# Tuning a nanobody against a Rieske domain protein

The target is a Rieske domain-containing protein from Solirubrobacterales.

Target sequence: MTWLAVLRADELPARTPTAVEVAGRFVCLVRLEGAVHAFDDACPHRRWPLHEGRLAGNVLTCRAHTWEWDVRTGELLRMRAPECLVTHEAREHDGVVEVRVDPEAPAATERSELWARARAREAQESAA

Starting nanobody, numbered sequentially along the chain: EVQLVESGGGLVQAGGSLRLSCVASGIDFGNHRMAWYRQPPGNERDWVATIKPDYTMEADSVKGRFTVSRDNAKNTLYLQMNSLEPEDTATYYCWDNVYNIWGQGTLVTVSS

This is the structural model for those sequences.
């Protein structure tokens, strides 16, 4: 597994959920207390983009249906349900944010598939 | 089918220069984030340099010596490597972020 350079460190503001594309996936990054946390940018509930949610402390509340996620662990809070975030390893190294996507990670969700179609459309339009 | 093919590797003496090329086929990568990585013998694959539409980034170990660039008309990514050192010996890989695909690699050997 390779550490993939994603952003300059100064492009990731503290406590601000930020979406990036890495390795064909859309990943949400959150810097909290000197550590970077990464997870797929699709809420496991209904696949809404998690970077649009509200972060308070380590709790990210999805904008659509207000499910609450612990960004450090990926666990769903205040509810009993099997869903959890698809988390990835992240670090700051040599002035950049790096992410390591497990090749065994679950396939991208439906929202990520919609973003993949948008990328393919952009590539097609650029070639025309 | 999308493919990346690296070329330009070889044997070079310390202090020398090489220019690596990565030709993409089956896609137009003009706005993709693309990067060079390298794998020294017996080690993990390490980031070298990235090009994005609006800027480039280089690892500290190569900053000032290596320059990443691209020619969108030729669908080709380049790595200009100057002031080569034996520690730069590695297989160099081209990578496209959007498709998450790698080339087969090109070997660079820097002799003392």
């Amino acid at each position: 597994m390779t550490w993939l350079a994603v952003l300059r460190a100064d492009e990731l503001p503290a406590r601000t959920p930020t979406a990036v594309e890495v390795a064909g996936r859309f990943v949400c990054l959150v810097r909290l207390e000197g550590a970077v946390h990464a997870f797929d940018d699709a809420c496991p509930h209904r696949r809404w983009p998690l970077h649009e949610g509200r972060l308070a402390g380590n709790v990210l509340t999805c904008r659509a249906h207000t499910w609450e996620w612990d960004v450090r662990t990926g666990e769903l809070l205040r509810m009993r349900a099997p869903e959890c975030l698809v988390t990835h390893e992240a670090r700051e190294h040599d002035g950049v944010v790096e992410v390591r996507v497990d090749p065994e990670a679950p396939a991208a969700t439906e929202r990520s598939e919609l973003w993949a179609r948008a990328r393919a459309r952009e590539a097609q339009e650029s070639a025309a | 089918e999308v493919q990346l093919v690296e070329s330009g590797g070889g044997l070079v003496q310390a202090g020398g220069s090489l220019r690596l090329s990565c030709v993409a086929s089956g896609i137009d990568f003009g706005n993709h984030r693309m990067a060079w990585y390298r794998q020294p013998p017996g080690n993990e694959r390490d980031w070298v340099a990235t090009i994005k539409p609006d800027y480039t980034m280089e690892a500290d170990s190569v900053k000032g010596r290596f320059t990443v660039s691209r020619d969108n008309a030729k669908n080709t990514l380049y790595l200009q490597m100057n002031s080569l050192e034996p520690e730069d010996t590695a297989t160099y890989y081209c990578w496209d972020n959007v498709y998450n695909i790698w080339g087969q690699g090109t070997l660079v050997t820097v002799s003392s």

Nothing here was measured in an experiment: the structures and the effects on binding are all computational predictions.

## 1. Asn97Asp

Replacing Asn97 with aspartate in the nanobody's CDR3 leaves predicted binding essentially unchanged. In the starting design, our first template, Asn97 hydrogen-bonds to the target backbone at Glu21 and Ala23 and rests against the target's Val22. Its own backbone also forms a hydrogen bond with that of the target's Gly24.

Aspartate has nearly the same shape and keeps most of this. It loses the bond to Glu21, as might be expected when an amide that can donate hydrogen bonds becomes a carboxylate that only accepts them. Elsewhere, the nanobody's Met57 picks up a contact with the target's Leu7. With no net benefit, the template keeps Asn97.

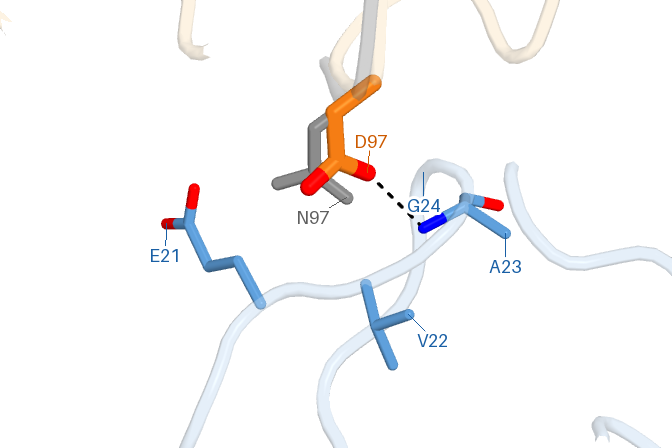
Asn97Asp beside the target's Glu21, Val22, Ala23 and Gly24, with the old side chain in gray, the new one in orange and target residues in blue. Each close-up shows one of several predicted models, with close polar atoms joined by dashes; the text goes by what most predictions agree on, which may be fewer bonds.

## 2. Asp28Ser

The Asp28Ser variant, in CDR1, is about as likely to bind as the template, by the model. Neither the aspartate nor the serine makes a lasting contact with the target. The change removes a negative charge while keeping the side chain small and polar, so that charge seems to contribute little. Asp28 stays.

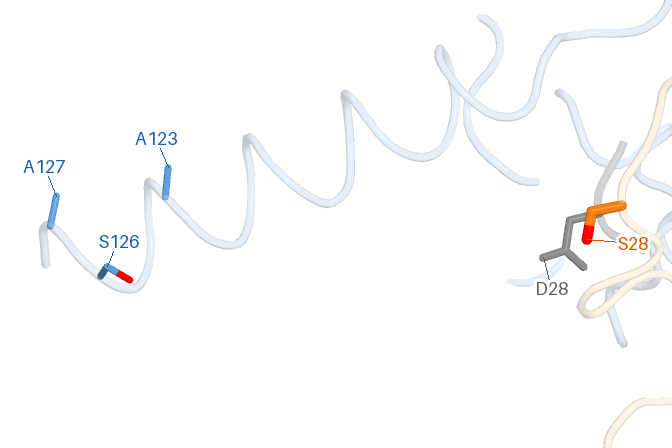
Asp28Ser, shown with the target's Ala123, Ser126 and Ala127.

## 3. Val98Tyr

With tyrosine in place of Val98 in CDR3, predicted binding stays about the same. The valine only grazes the target's Glu21, Gly24 and Arg119, and the much larger tyrosine likewise just brushes Glu21 and Gly24.

Farther away, the nanobody's Met57 meets the target's Leu7, and its Asp60 gains contact and a backbone hydrogen bond with the target's Asp94. None of this adds up to an advantage. There appears to be room for a ring at position 98, but the ring finds little to hold, and the change is not kept.

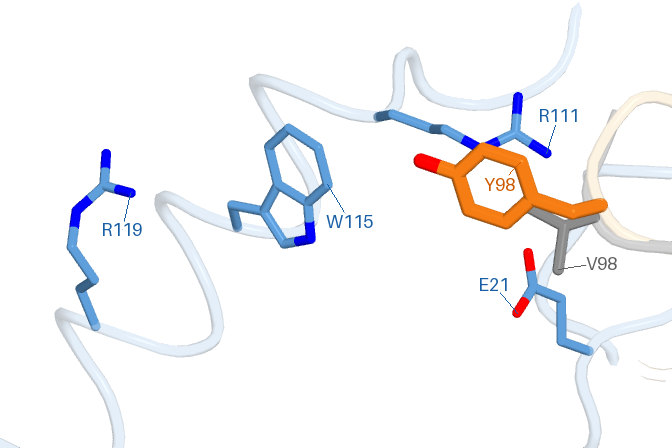
Val98Tyr, shown with the target's Glu21, Arg111, Trp115 and Arg119.

## 4. Asn97Ile

Asn97Ile is predicted to weaken binding severely. The model can no longer place the nanobody on the target with confidence, so there are no new contacts to inspect.

The old contacts suggest a reason. Isoleucine cannot make side-chain hydrogen bonds, so it would leave the target backbone at Glu21 and Ala23 without the partner that asparagine provides. It also branches close to its own backbone, which may disturb the close pairing with the target's Gly24. The template is left as it is.

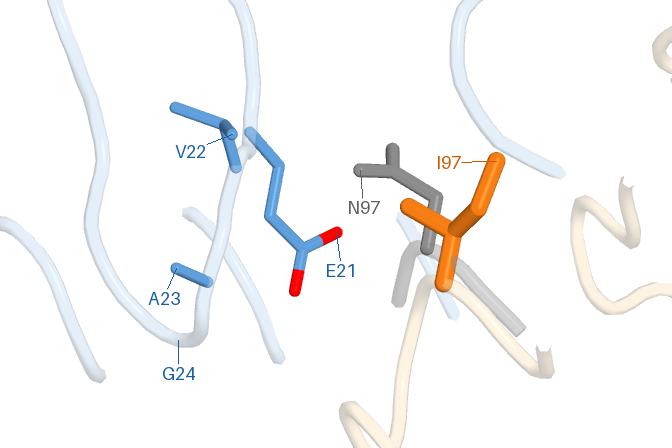
Asn97Ile, shown with the target's Glu21, Val22, Ala23 and Gly24.

## 5. Trp95Tyr

Changing Trp95 in CDR3 to tyrosine makes the nanobody less likely to bind, by the model. Tryptophan lays its broad double ring against the target's Leu4 and Ala23. Tyrosine still reaches Leu4, but trades the nonpolar contact with Ala23 for a hydrogen bond to that residue's backbone. The nanobody's Arg33 also loses its bond to the target backbone at Glu21.

A new hydrogen bond does not automatically pay for lost packing, because both partners must give up water to form it. This nonpolar patch probably suits the larger ring, and Trp95 stays.

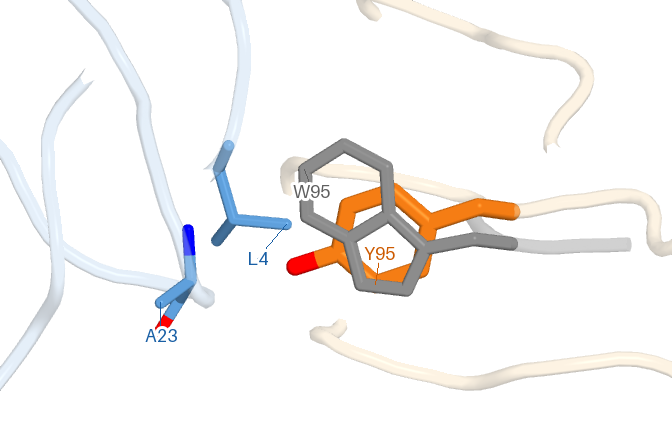
Trp95Tyr, shown with the target's Leu4 and Ala23.

## 6. Asp28Tyr

Predicted binding is sharply reduced when Asp28 becomes tyrosine. The variant has no reliable docked arrangement, even though the aspartate it replaces has no persistent contact with the target.

The contacts do not explain this result. Since serine is tolerated, the missing charge is an unlikely cause. A bulky ring might crowd its surroundings or reshape CDR1, but that is a guess. The change is dropped.

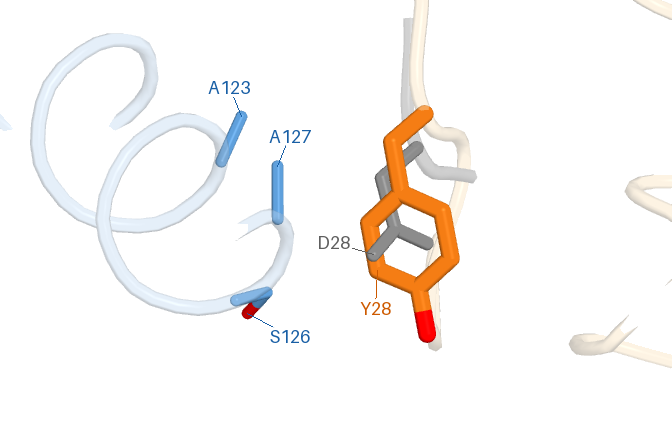
Asp28Tyr, with the variant laid onto the template's pose, shown with the target's Ala123, Ser126 and Ala127.

## 7. Tyr99Lys

Tyr99Lys, in CDR3, has no clear effect on predicted binding. Tyr99 does not engage the target in any consistent way, and neither does the lysine. Exchanging an aromatic ring for a flexible, positively charged chain is a big chemical step, so the indifference suggests that this side chain lies outside the working interface. The template keeps its tyrosine.

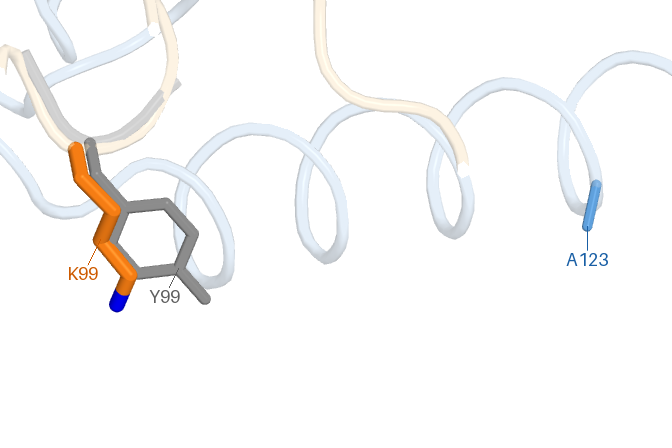
Tyr99Lys, shown with the target's Ala123.

## 8. Tyr99Trp

Tryptophan at position 99 also leaves predicted binding where it was. Like tyrosine and lysine, it finds no regular partner on the target. Extra aromatic surface generally helps only when there is something to bury it against, and this position seems to offer nothing of the kind. Tyr99 remains.

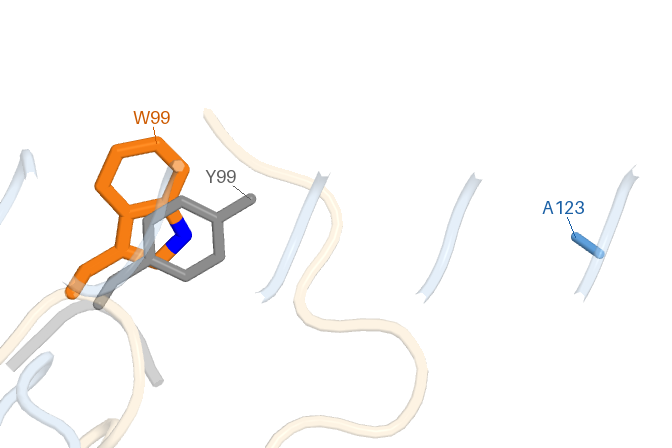
Tyr99Trp, shown with the target's Ala123.

## 9. Val98Ser

Val98Ser is predicted to strengthen binding. Where valine makes only glancing contact with the target's Glu21, Gly24 and Arg119, serine forms a hydrogen bond to Glu21.

These surroundings are polar, and a small hydroxyl group probably suits them better than valine's methyl groups. Tyrosine has a hydroxyl too, but carries it at the far end of a ring and makes no such bond, so reach seems to matter as much as chemistry. The Ser98 variant becomes the template.

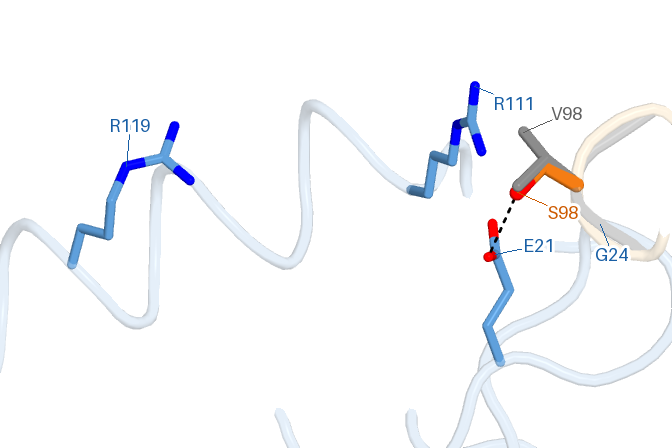
Val98Ser, shown with the target's Glu21, Gly24, Arg111 and Arg119.

## 10. Tyr55Arg

With arginine replacing Tyr55 in CDR2, the nanobody is far less likely to bind, by the model. In the template, the tyrosine lies against the target's Arg8 and Glu11 and hydrogen-bonds to Glu11. The variant does not settle into any trustworthy pose.

Arginine could in principle pair with Glu11, but it would also bring a positive charge up to Arg8. Repulsion there is a plausible cause, though it cannot be checked without a dependable structure. Tyr55 is retained.

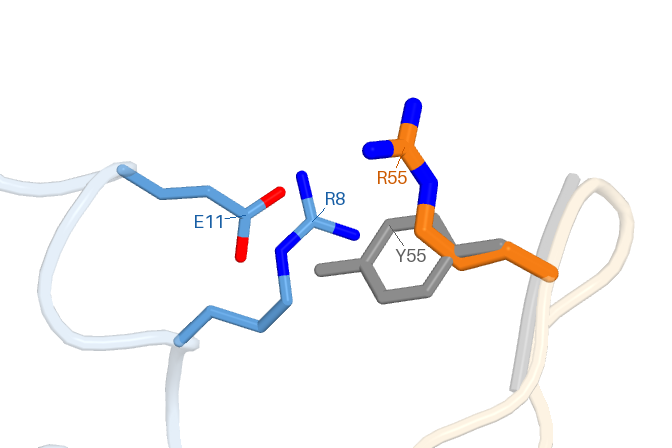
Tyr55Arg, with the variant laid onto the template's pose, shown with the target's Arg8 and Glu11.

## 11. Arg33Thr

Predicted binding is improved by Arg33Thr in CDR1. Arg33 hydrogen-bonds to the target backbone at Val6 and Glu21 and leans on Val6, while the shorter threonine makes no sustained contact with the target at all.

The neighbors adjust: the nanobody's Lys52 now hydrogen-bonds to the backbone of Val6, and its Tyr55 no longer lies against the target's Glu11. One reading is that the long, charged arginine costs more to fit into the interface than its bonds repay, and that Lys52 can take over at Val6 once it is gone. Thr33 joins Ser98 in the template.

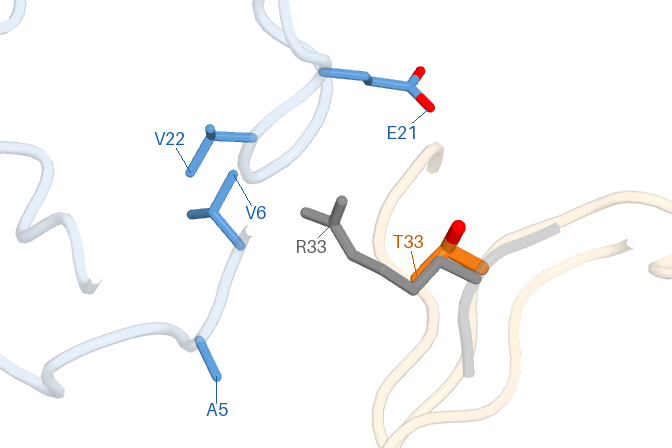
Arg33Thr, shown with the target's Ala5, Val6, Glu21 and Val22.

## 12. Ser98Asp

Putting aspartate in place of Ser98 is predicted to weaken binding. In the current template, the serine hydrogen-bonds to both Glu21 and Arg111 of the target. Aspartate forms a salt bridge with Arg111, but sets its negative charge close to that of Glu21.

A hydroxyl can both donate and accept hydrogen bonds, which lets it sit between oppositely charged neighbors. A carboxylate suits only the arginine, and the repulsion from Glu21 appears to outweigh that attraction. Ser98 stays.

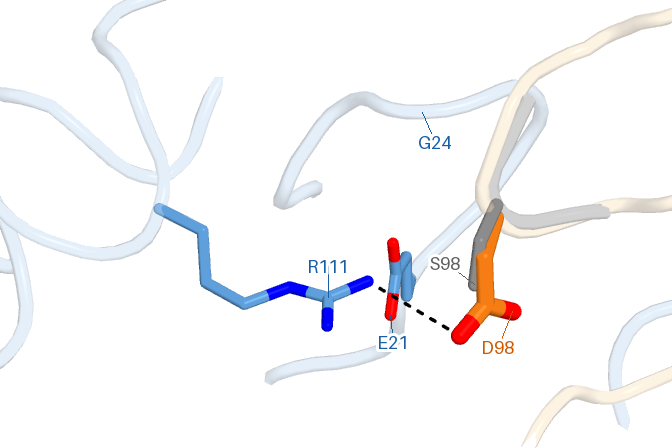
Ser98Asp, shown with the target's Glu21, Gly24 and Arg111.

## 13. Asn97Tyr

Asn97Tyr brings a large reduction in predicted binding. In this template, Asn97 has all its original bonds to the target's Glu21, Ala23 and Gly24, and it nestles against Glu21 as well as Val22. With tyrosine, the model finds no convincing way to dock the nanobody.

Tyrosine can form hydrogen bonds, but its hydroxyl lies well beyond the reach of asparagine's amide, and the ring is probably too large for so snug a site. The change is set aside.

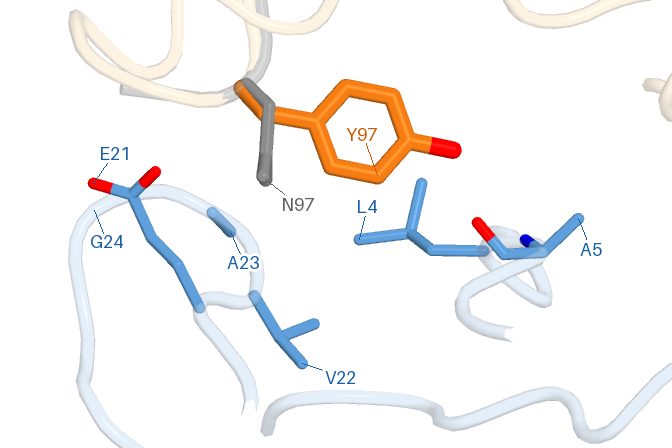
Asn97Tyr, with the variant laid onto the template's pose, shown with the target's Leu4, Ala5, Glu21, Val22, Ala23 and Gly24.

## 14. Asn97Phe

Phenylalanine at position 97 makes binding much less likely, by the model. Again the placement of the nanobody is too uncertain to read contacts from. Phenylalanine has nearly the bulk of tyrosine and no polar group to replace asparagine's bonds to the target backbone.

Together with isoleucine and tyrosine, this points to a site that needs a short polar side chain, with hydrophobic contact a poor substitute. Asn97 is kept.

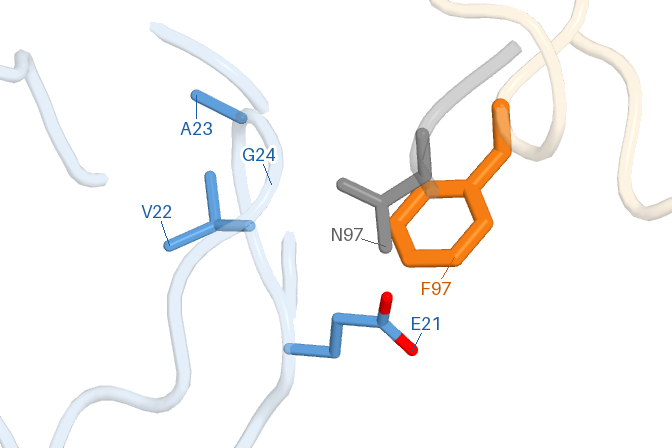
Asn97Phe, shown with the target's Glu21, Val22, Ala23 and Gly24.

## 15. Lys52Tyr

When Lys52 in CDR2 becomes tyrosine, predicted binding is reduced. Both residues hydrogen-bond to the target backbone at Val6, so that link survives. What disappears is a nearby contact, between the nanobody's Met57 and the target's Ala5.

The rigid ring may fit less easily than lysine's flexible chain, or the positive charge may be useful near the target's acidic residues. The contacts do not settle which, and the template keeps Lys52.

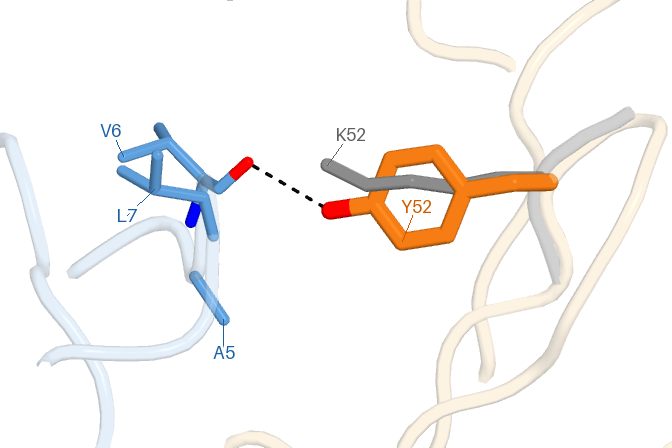
Lys52Tyr, shown with the target's Ala5, Val6 and Leu7.

## 16. Asn97Asp

Made this time on the template with Thr33 and Ser98, Asn97Asp is predicted to weaken binding greatly. Aspartate keeps the contacts with the target's Glu21 and Val22 and the hydrogen bonds to Ala23 and Gly24. However, it loses the bond to the Glu21 backbone, and its charge now sits close to that glutamate's. The nanobody's Asp60 moves away from the target's Asp94, which evidently does not compensate.

The same change is neutral in the starting design. Position 97 now lies against Glu21, and Arg33, whose positive charge may have softened the repulsion, is gone. Either could contribute, and a change tolerated in one template clearly needs retesting in another. Asn97 stays.

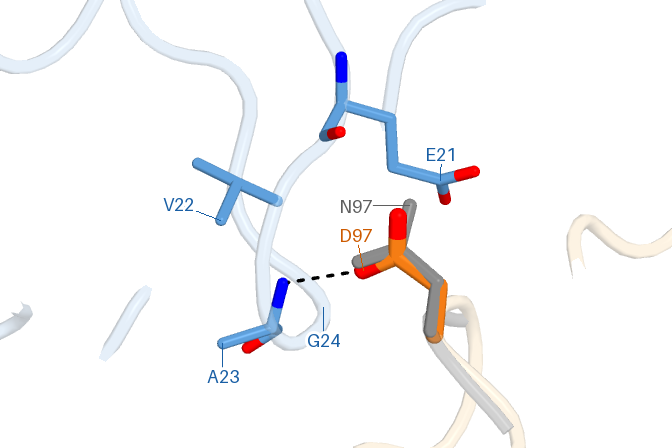
Asn97Asp in the template carrying Thr33 and Ser98, shown with the target's Glu21, Val22, Ala23 and Gly24.

## 17. Tyr55Asp

Predicted binding is about the same with aspartate in place of Tyr55. The tyrosine rests on the target's Arg8 and hydrogen-bonds to its Glu11. Aspartate instead forms a salt bridge with Arg8 while sitting near the like charge of Glu11, and the nanobody's Met57 loses touch with the target's Ala5.

The gains and losses seem to cancel. Alongside the arginine variant, this suggests that the position accepts a negative charge more readily than a positive one. The template is unchanged.

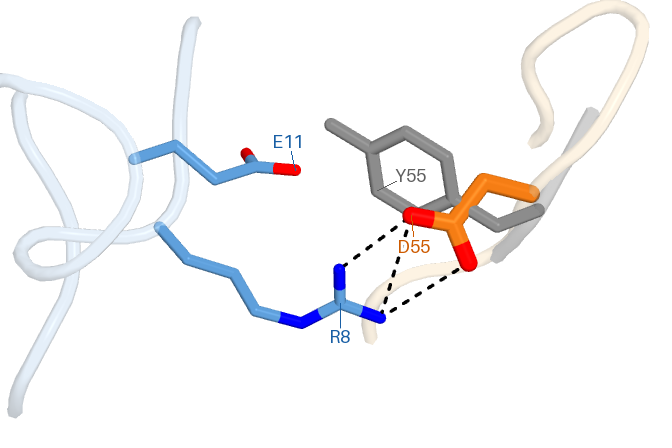
Tyr55Asp, shown with the target's Arg8 and Glu11.

## The resulting design

The best design carries Arg33Thr + Val98Ser. By the model, it is far more likely to bind than the starting nanobody, and its interface is predicted with confidence.

Final sequence: EVQLVESGGGLVQAGGSLRLSCVASGIDFGNHTMAWYRQPPGNERDWVATIKPDYTMEADSVKGRFTVSRDNAKNTLYLQMNSLEPEDTATYYCWDNSYNIWGQGTLVTVSS

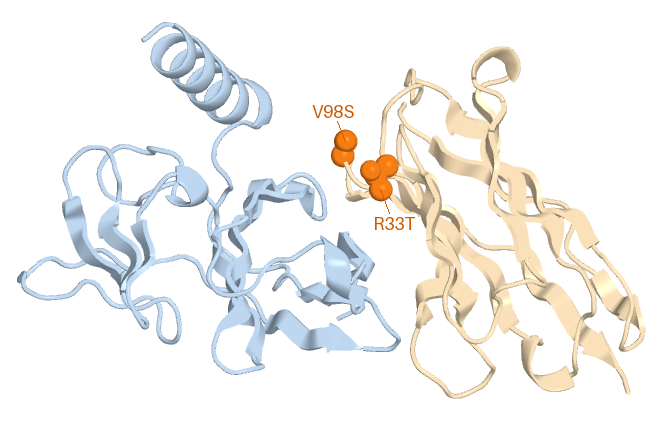
The whole final complex, with the target in pale blue, the nanobody in pale orange and the side chains that differ from the start as orange spheres.

## What this target wants from a binder

At the target's stretch from Glu21 to Gly24, the predictions favor short, neutral, polar side chains. The nanobody's Asn97 bonds to the backbone there and is the most demanding position tested, while Ser98 links the target's Glu21 and Arg111. Avoid bulky or hydrophobic residues at 97, and negative charge at either position.

Against the target's Leu4 and Ala23, the predictions prefer the broad ring of Trp95 to tyrosine. The nanobody's Tyr37, Arg45, Trp47 and Trp102 cover the target's Thr2, Leu4, Ala5 and Val96, and its Asn100 touches Ala23, though none of these positions was varied.

Along the target's Ala5 to Glu11, the favored arrangement has the nanobody's Lys52 bonding to the Val6 backbone, Met57 lying along the strand, and a small threonine in place of arginine at 33. Position 55 takes tyrosine or aspartate beside the target's Arg8, but arginine is best avoided. Away from the steady contacts, position 99 tolerates both lysine and tryptophan, while the predictions favor keeping position 28 small.